The binder, a nanobody (VHH), covers a patch of Bacillus thuringiensis thioredoxin formed mainly by a glutamate-rich helix and the loops on either side of it. All structures and outcomes described here come from computational prediction, and none has been tested experimentally.

Target sequence: MKVIKFFQKPCVPCNMLEDMLNGLGVKPDESYNVKEEDGMEKAGEFGVIKTPMLILLDDNGKEVQRYQGVGQTKVREILTKRGLI

Starting binder sequence: QVQLQESGGGLVQAGGSLRLSCAASGGISKFGVMAWFRQAPGKAREFAAGIFILVDRTDYEDSVKGRFTISRDNAKNTMYLQMNSLKPEDTAVYYCAAVEKFSLKRYRRPEYYDYWGKGTQVTVSS

Structure prediction before any mutation:
């Protein structure tokens, strides 16, 4: 499984998510700044229209779950399913 | 139910300016891309300007670049097209369009948009 994060700068909720992940001592498997060309292409590929976004993929790259926001319960649920916590 | 409604069209002399508005009844923040298309008499509907809602990134058809400016106001649920230095060849029905997802390769094609307004006539006299 993989966890992908989409973010942009400036973005207060994106900073809150980053702080939460740092406090847990974990990093997503991939992280994309949607203000950069490669991040914008990835956002288009995954249909990401809001940040911050976490997307959980299975081993075949199929989307299992996504969450837009900074809620601890949902973030921890995704991280647990990935095995990061 | 989403509805798009254009306004601001009319008759203007060459060199003049108009601002088109597109009001979205369900708001604009749910869209991935919004765009303006135009259709001159006897021609296909073609892309004029587009905006990626996520990051405010804009794109323009070459013949309008530098003269047209697309923008949005989320609080008013409205997208705008400021048209300056108008030419007779800008005469067309202008349509606003929207889609909830996007493709960086296909957003200039009308078939990728799910929501359309009824159009507003812009006529530029010589």
């Amino acid at each position: 499984m993989k966890v992908i994060k989409f973010f942009q700068k400036p973005c207060v909720p994106c900073n809150m998510l980053e702080d939460m992940l740092n406090g847990l001592g974990v990093k997503p498997d991939e992280s994309y700044n949607v203000k950069e060309e490669d991040g914008m292409e990835k956002a288009g590929e995954f249909g990401v229209i809001k940040t911050p976004m976490l997307i959980l993929l299975d081993d075949n790259g199929k989307e299992v779950q996504r969450y837009q926001g900074v809620g601890q319960t949902k973030v921890r649920e995704i991280l647990t399913k990935r095995g990061l916590i | 139910q989403v509805q798009l409604q254009e306004s601001g069209g009319g008759l203007v002399q060459a060199g003049g300016s108009l601002r088109l508005s597109c009001a979205a009844s369900g708001g604009i923040s749910k869209f991935g891309v919004m765009a303006w298309f135009r259709q001159a008499p006897g021609k296909a509907r073609e892309f004029a300007a587009g905006i990626f809602i996520l990051v405010d990134r804009t794109d323009y058809e070459d013949s309008v670049k530098g003269r047209f400016t697309i923008s949005r106001d989320n609080a008013k649920n409205t997208m705008y097209l400021q048209m300056n230095s108008l030419k007779p060849e800008d005469t067309a029905v202008y349509y606003c369009a929207a889609v909830e997802k996007f493709s960086l390769k296909r957003y200039r094609r009308p078939e990728y948009y799910d929501y359309w307004g009824k159009g507003t006539q812009v006529t530029v006299s010589s």

Residues are numbered sequentially along each chain, not by an antibody scheme. At the start, the binder's CDR2 loop lays Phe52, Leu54 and Val55 across target Val34, Lys35, Met40, Ile49 and Lys50, while its Arg57 pairs with target Glu37. From CDR3, Phe102 and Leu104 rest against the helix. Each design is made from, and compared with, the best design so far, called the template.

## Design 1: R57K

Binder Arg57, which forms a salt bridge with target Glu37, becomes lysine. Predicted affinity is about the same, and the template stays. Lys57 makes no lasting contact, while the backbone of binder Leu54 gains a hydrogen bond to target Gln8. The salt bridge may be dispensable, or the new bond may offset its loss.

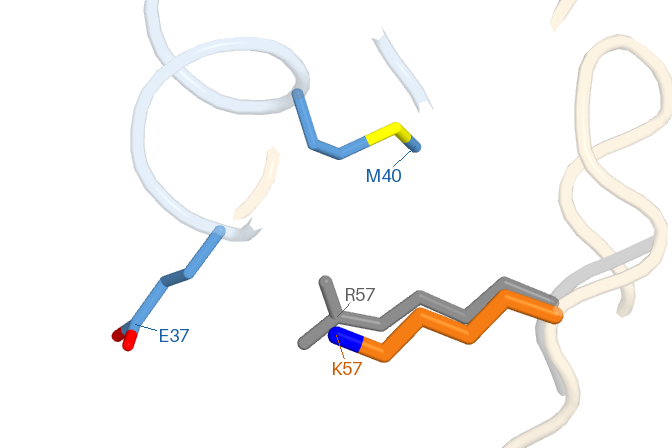
R57K is shown with the old side chain in gray, the new one in orange, and target Glu37 and Met40 in blue. These views use one predicted model apiece and draw its polar contacts as dashes; the description keeps to bonds found in a majority of the models.

## Design 2: K30R

In CDR1, arginine replaces Lys30, which only grazes target Ile49. Computed binding holds level, and the change is not kept. Arg30 grazes the same residue, suggesting that this peripheral site accepts either positive side chain.

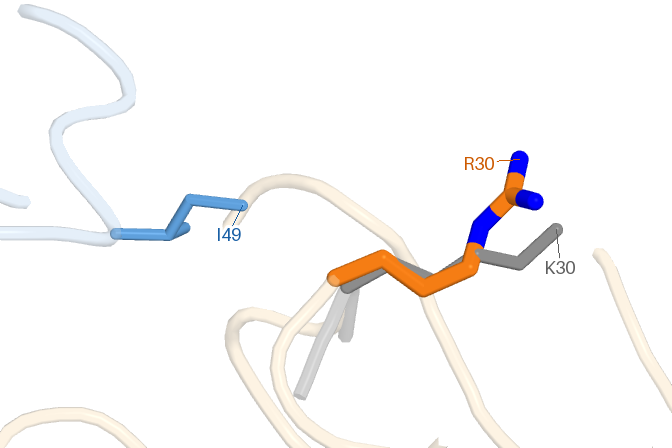
K30R is shown beside target Ile49.

## Design 3: G32V and L54E

Binder Gly32, in faint contact with target Ile49, becomes valine, and Leu54, which lies against target Val34, Ile49 and Lys50, becomes glutamate. Predicted affinity falls sharply, and both changes are dropped. No reliable binding arrangement emerges. Burying a charge among nonpolar groups is a plausible cost, but the added bulk at position 32 could also contribute.

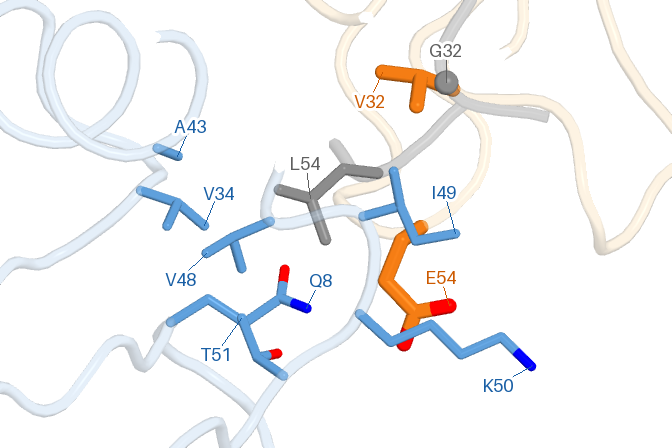
L54E and G32V are shown with target residues including Val34, Ile49 and Lys50.

## Design 4: L54F

Phenylalanine takes the place of binder Leu54 against target Val34, Ile49 and Lys50. Computed binding goes down, so leucine stays. Phe54 keeps the Val34 and Ile49 contacts and gains a backbone hydrogen bond to target Gln8, but loses Lys50. Binder Arg57 also meets target Met40. The rigid ring probably fits this site less well than leucine.

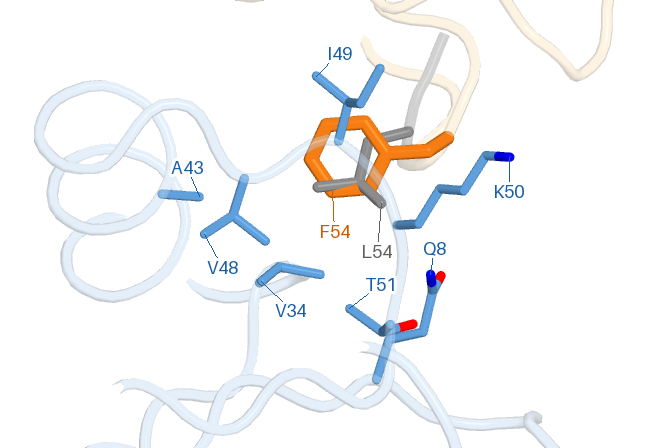
L54F is shown with target residues including Gln8, Val34, Ile49 and Lys50.

## Design 5: L54V and F102M

Binder Leu54 shortens to valine at the same site, and methionine replaces Phe102, which covers target Met40, Ala43, Gly44 and Ile49. Predicted affinity falls, and the template stands. The binder cannot be placed with confidence. Either change might loosen the nonpolar fit, and their effects cannot be separated.

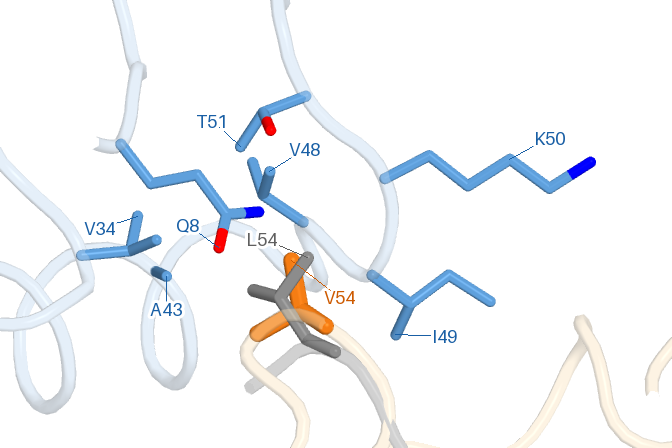
L54V is shown with target residues including Val34, Ile49 and Lys50.

## Design 6: F52Y and L54M

Binder Phe52, resting on target Met40, gains a hydroxyl, and Leu54, against target Val34, Ile49 and Lys50, becomes methionine. Computed binding is essentially unchanged, and neither change is kept. Tyr52 retains Met40 and hydrogen-bonds to the backbone of target Val48, while Met54 adds target Val48 and Thr51 to leucine's contacts. Target Met40 gains binder Arg57 but loses Val55, and binder Phe102 leaves target Ala43. Gains and losses may cancel.

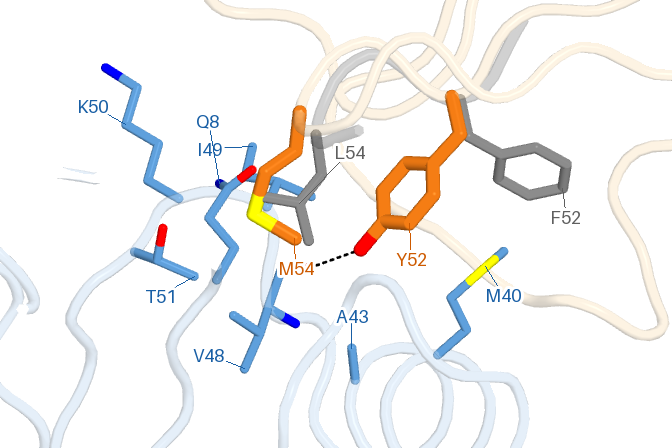
L54M and F52Y are shown with target residues including Met40, Val48 and Thr51.

## Design 7: F52M and F102N

Two binder rings are replaced: Phe52, on target Met40, by methionine, and Phe102, over target Met40, Ala43, Gly44 and Ile49, by asparagine. The pair lowers predicted affinity and is discarded. The modelled complex is too uncertain to read, though less aromatic cover around Met40 is a possible cause.

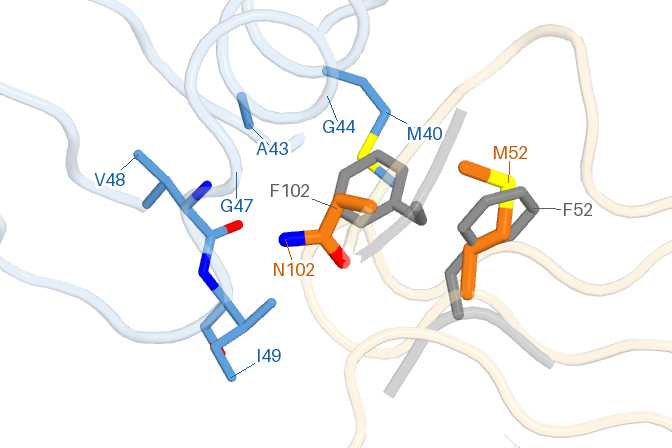
F102N and F52M are laid onto the template's pose, near target Met40, Ala43, Gly44 and Ile49.

## Design 8: V55A

Binder Val55, which touches target Val34, Lys35 and Met40, is trimmed to alanine. Computed binding hardly moves, and valine is retained. Ala55 reaches only Lys35, which suggests that valine's other contacts contribute little.

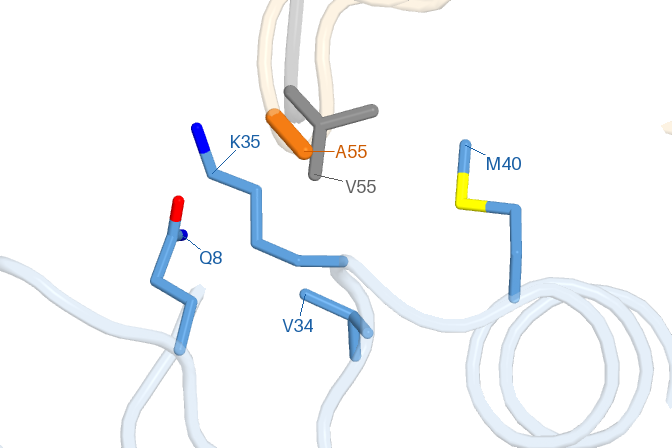
V55A is shown with target Gln8, Val34, Lys35 and Met40.

## Design 9: F102Y

Tyrosine replaces binder Phe102 over target Met40, Ala43, Gly44 and Ile49. Predicted affinity rises, and this design becomes the template. Tyr102 hydrogen-bonds to the Met40 backbone and lies on Gly44, with which it also shares a backbone-to-backbone hydrogen bond. Elsewhere, binder Leu54 gains target Val48, binder Arg57 meets Met40, and binder Leu104 adds a backbone hydrogen bond to target Glu41. Glycine leaves the helix backbone accessible, which probably suits a flat ring bearing a hydrogen-bond donor.

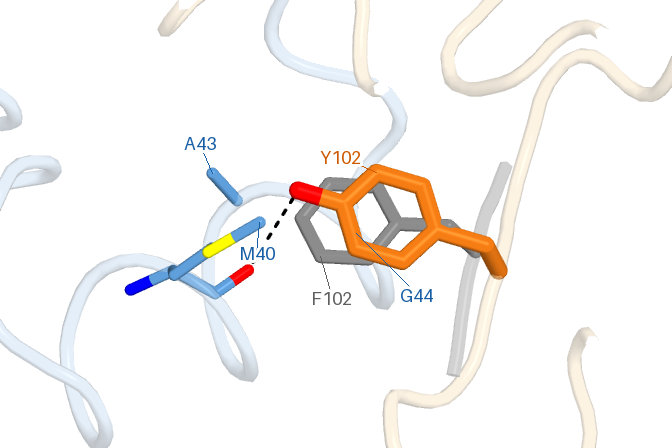
F102Y is shown with target Met40, Ala43 and Gly44, with the old binder laid onto the new pose.

## Design 10: F31W and Y102R

Binder Phe31, at the edge of target Ile49, becomes tryptophan, and Tyr102, bonded to target Met40 and Gly44, becomes arginine. Computed binding goes down steeply, and the template is kept. No dependable structure results. Losing the tyrosine's fit on the helix is a likely cost, although the larger CDR1 ring may share the blame.

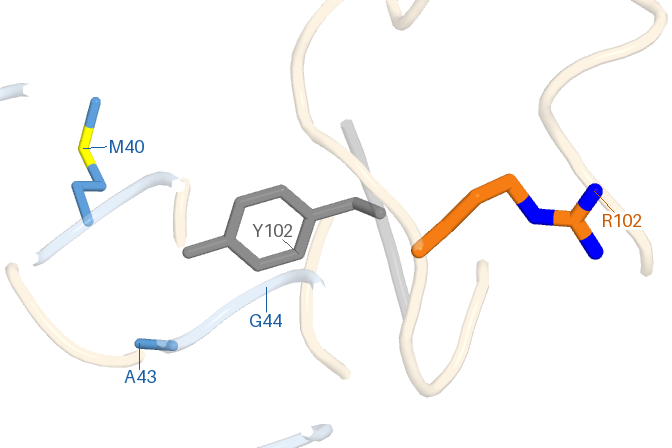
Y102R is shown with target Met40, Ala43 and Gly44.

## Design 11: K101R

Binder Lys101, which leans on target Phe46, changes to arginine. Predicted affinity falls by a wide margin, so lysine stays. Arg101 only brushes target Ile49, binder Tyr102 loses its hydrogen bonds to the helix while picking up target Ala43, and binder Leu54 loses target Val48. In this template, arginine seems to unsettle the neighbouring tyrosine.

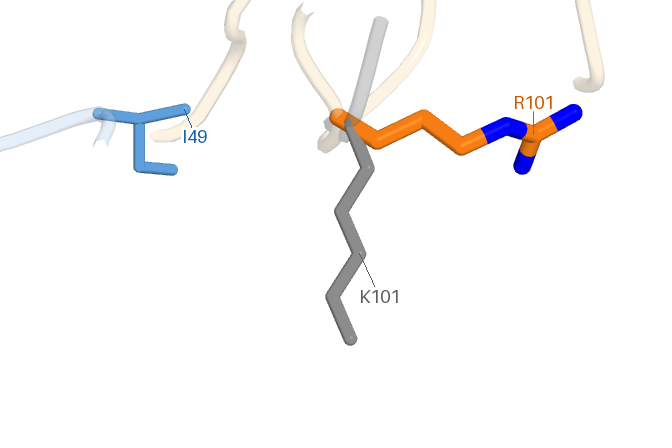
K101R is shown with target Ile49, with the old binder laid onto the new pose.

## Design 12: R106T

Arg106 in CDR3, which has no persistent contact with the target, becomes threonine. Computed binding goes up, and the change is carried into a new template. Thr106 also makes no lasting contact, but binder Ser103 now hydrogen-bonds to target Glu41. The benefit appears indirect, perhaps through the way the loop settles on the helix.

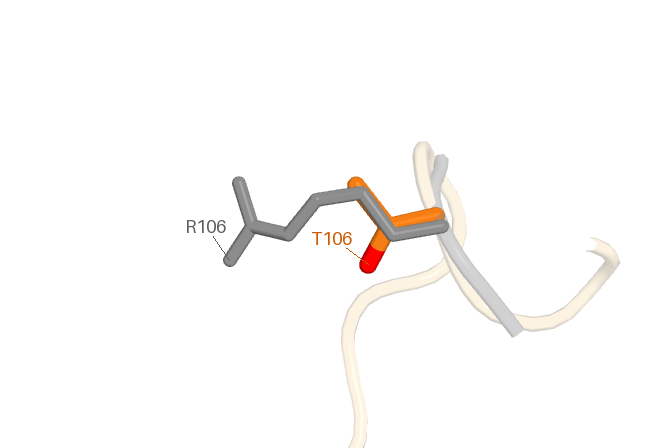
R106T is shown with no target residue close enough to draw.

## Design 13: R57F

Phenylalanine replaces binder Arg57, which now both pairs with target Glu37 and lies along Met40. A large fall in predicted affinity rules the change out. The binder's position becomes uncertain. Since lysine is tolerated in design 1 without the salt bridge, this site may prefer a flexible, positive side chain to a nonpolar ring.

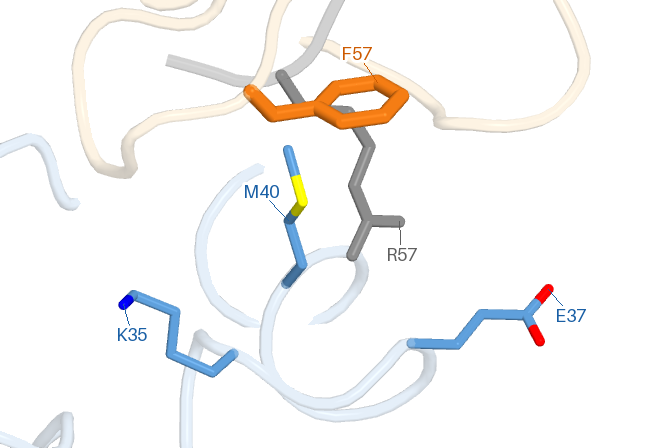
R57F is shown with target Lys35, Glu37 and Met40.

## Design 14: S29T and E100D

Binder Ser29 becomes threonine and Glu100 becomes aspartate; the original residues only skim target Ile49 and Gly47, respectively. Computed binding goes far down, and neither change is kept. There is no trustworthy model of the complex, and such faint contacts do not explain the loss.

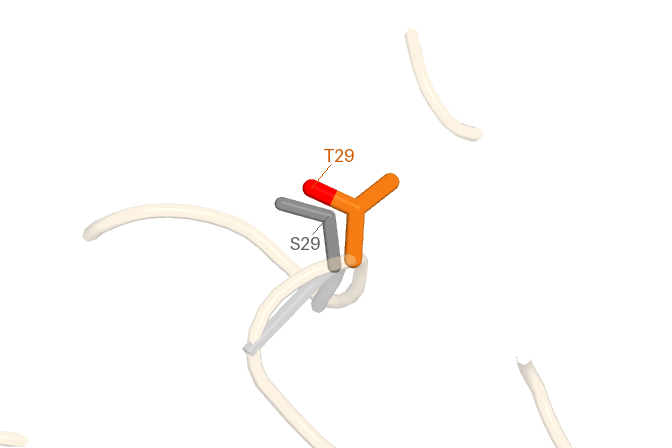
S29T is laid onto the template's pose, with no target residue near enough to draw.

## Design 15: L54I and L104K

Binder Leu54, against target Val34, Val48, Ile49 and Lys50, becomes isoleucine. Binder Leu104, which spans target Glu37, Met40 and Glu41 and has a backbone hydrogen bond to the last, becomes lysine. Predicted affinity falls steeply, leaving the template in place. No clear binding mode is found. Despite the nearby glutamates, lysine may cover Met40 poorly, or the altered branching at position 54 may spoil the fit.

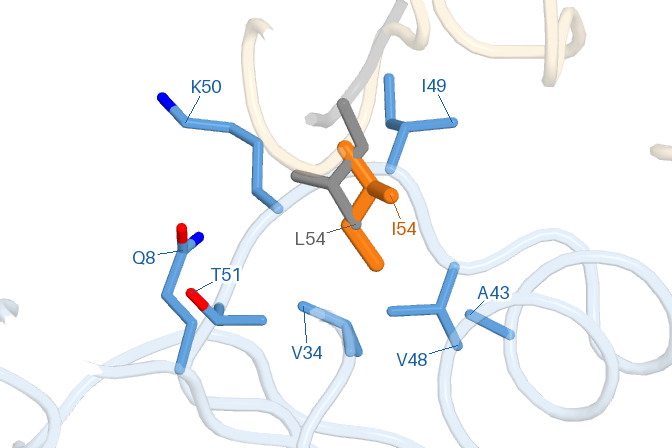
L54I is shown with target residues including Val34, Val48, Ile49 and Lys50.

## Design 16: L54K and L104H

The same binder leucines change again: Leu54, on the target's loops, to lysine, and Leu104, on its helix, to histidine. Computed binding goes down heavily, and both changes are dropped. The contacts cannot be assigned reliably, but a more polar residue at either site could weaken nonpolar packing.

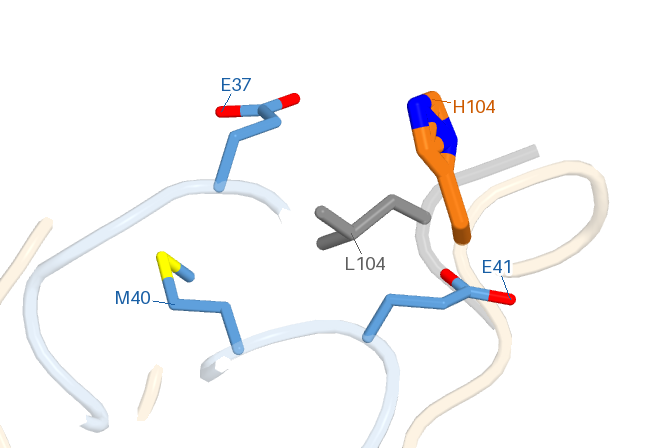
L104H is laid onto the template's pose beside target Glu37, Met40 and Glu41.

## Design 17: K101R

Arginine again replaces binder Lys101, which in this template lightly touches target Gly44, Glu45, Phe46 and Gly47. Predicted affinity stays level, and the template is unchanged. Arg101 hydrogen-bonds to the Glu45 backbone and rests on Phe46, but repulsion from nearby target Arg66 may offset those gains. Only R106T separates this design from design 11, so the effect of arginine appears to depend on the rest of CDR3.

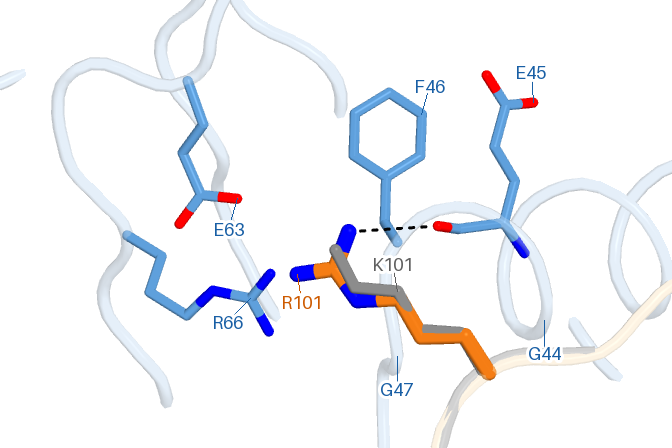
K101R is shown with target residues including Glu45, Phe46 and Arg66.

## Design 18: L54V and V55M

Binder Leu54, against target Val34, Val48, Ile49 and Lys50, shrinks to valine, while Val55, on target Val34, Lys35 and Met40, grows to methionine. Computed binding goes down sharply, and the pair is discarded. Val54 gains a backbone hydrogen bond to target Gln8 but loses Val34 and Val48, Met55 loses Lys35, and binder Arg57 no longer pairs with target Glu37. Valine may be too short for its site, though methionine could also displace the loop.

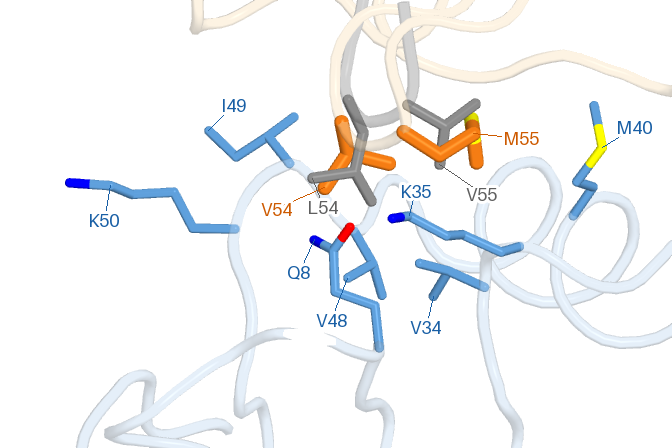
L54V and V55M are shown with target residues including Gln8, Val34, Lys35 and Val48.

## Design 19: K101R and Y112K

Binder Lys101, lightly touching target Gly44 through Gly47, becomes arginine, and Tyr112, which has no stable target contact, becomes lysine. Predicted affinity rises, and both changes are kept. Arg101 again bonds to the backbone of target Glu45 and rests on Phe46 near Arg66, while Lys112 makes no lasting contact. Comparison with design 17 points to Y112K as the source of the gain, at least alongside Arg101, but the contacts do not show why.

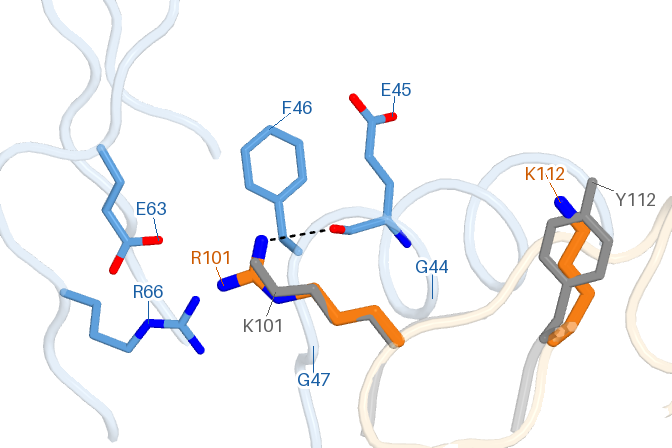
K101R and Y112K are shown with target residues including Glu45, Phe46 and Arg66.

## The resulting binder

Design 19 is the best overall. It carries K101R, F102Y, R106T and Y112K, its predicted affinity is far above that of the start, and its interface is modelled with confidence.

Final binder sequence: QVQLQESGGGLVQAGGSLRLSCAASGGISKFGVMAWFRQAPGKAREFAAGIFILVDRTDYEDSVKGRFTISRDNAKNTMYLQMNSLKPEDTAVYYCAAVERYSLKTYRRPEKYDYWGKGTQVTVSS

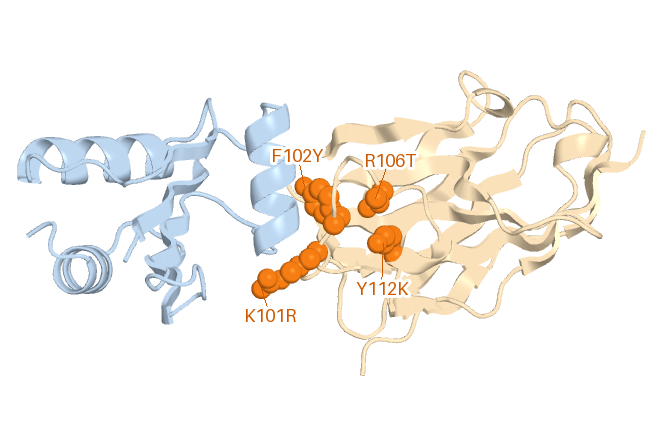
The whole final complex is shown with the target in pale blue, the binder in pale orange, and side chains that differ from the start as orange spheres.

The predictions favor a binder that surrounds target Met40 with nonpolar contacts and hydrogen-bonds along its helix. In CDR3, this means tyrosine at 102 over target Gly44, serine at 103 bonded to target Glu41, and leucine at 104 against Met40. Threonine at 106 and lysine at 112 appear to help indirectly, and arginine at 101 is accommodated only in the designs that have Thr106.

In CDR2, the predictions favor an aromatic ring at 52 and leucine at 54, reaching from target Val34 to Lys50; methionine there is tolerated alongside Tyr52. Position 55 can be small. Position 57 suits a long, positive side chain, with no strict need for a salt bridge: the final Arg57 instead bonds to the backbone of target Lys35 and lies on Met40.

The predictions argue against phenylalanine at binder positions 54 and 57. Less certainly, because the evidence comes from paired changes, they also disfavor charged or beta-branched residues at 54, polar residues at 104, loss of the ring at 102, and even the conservative combination of S29T and E100D.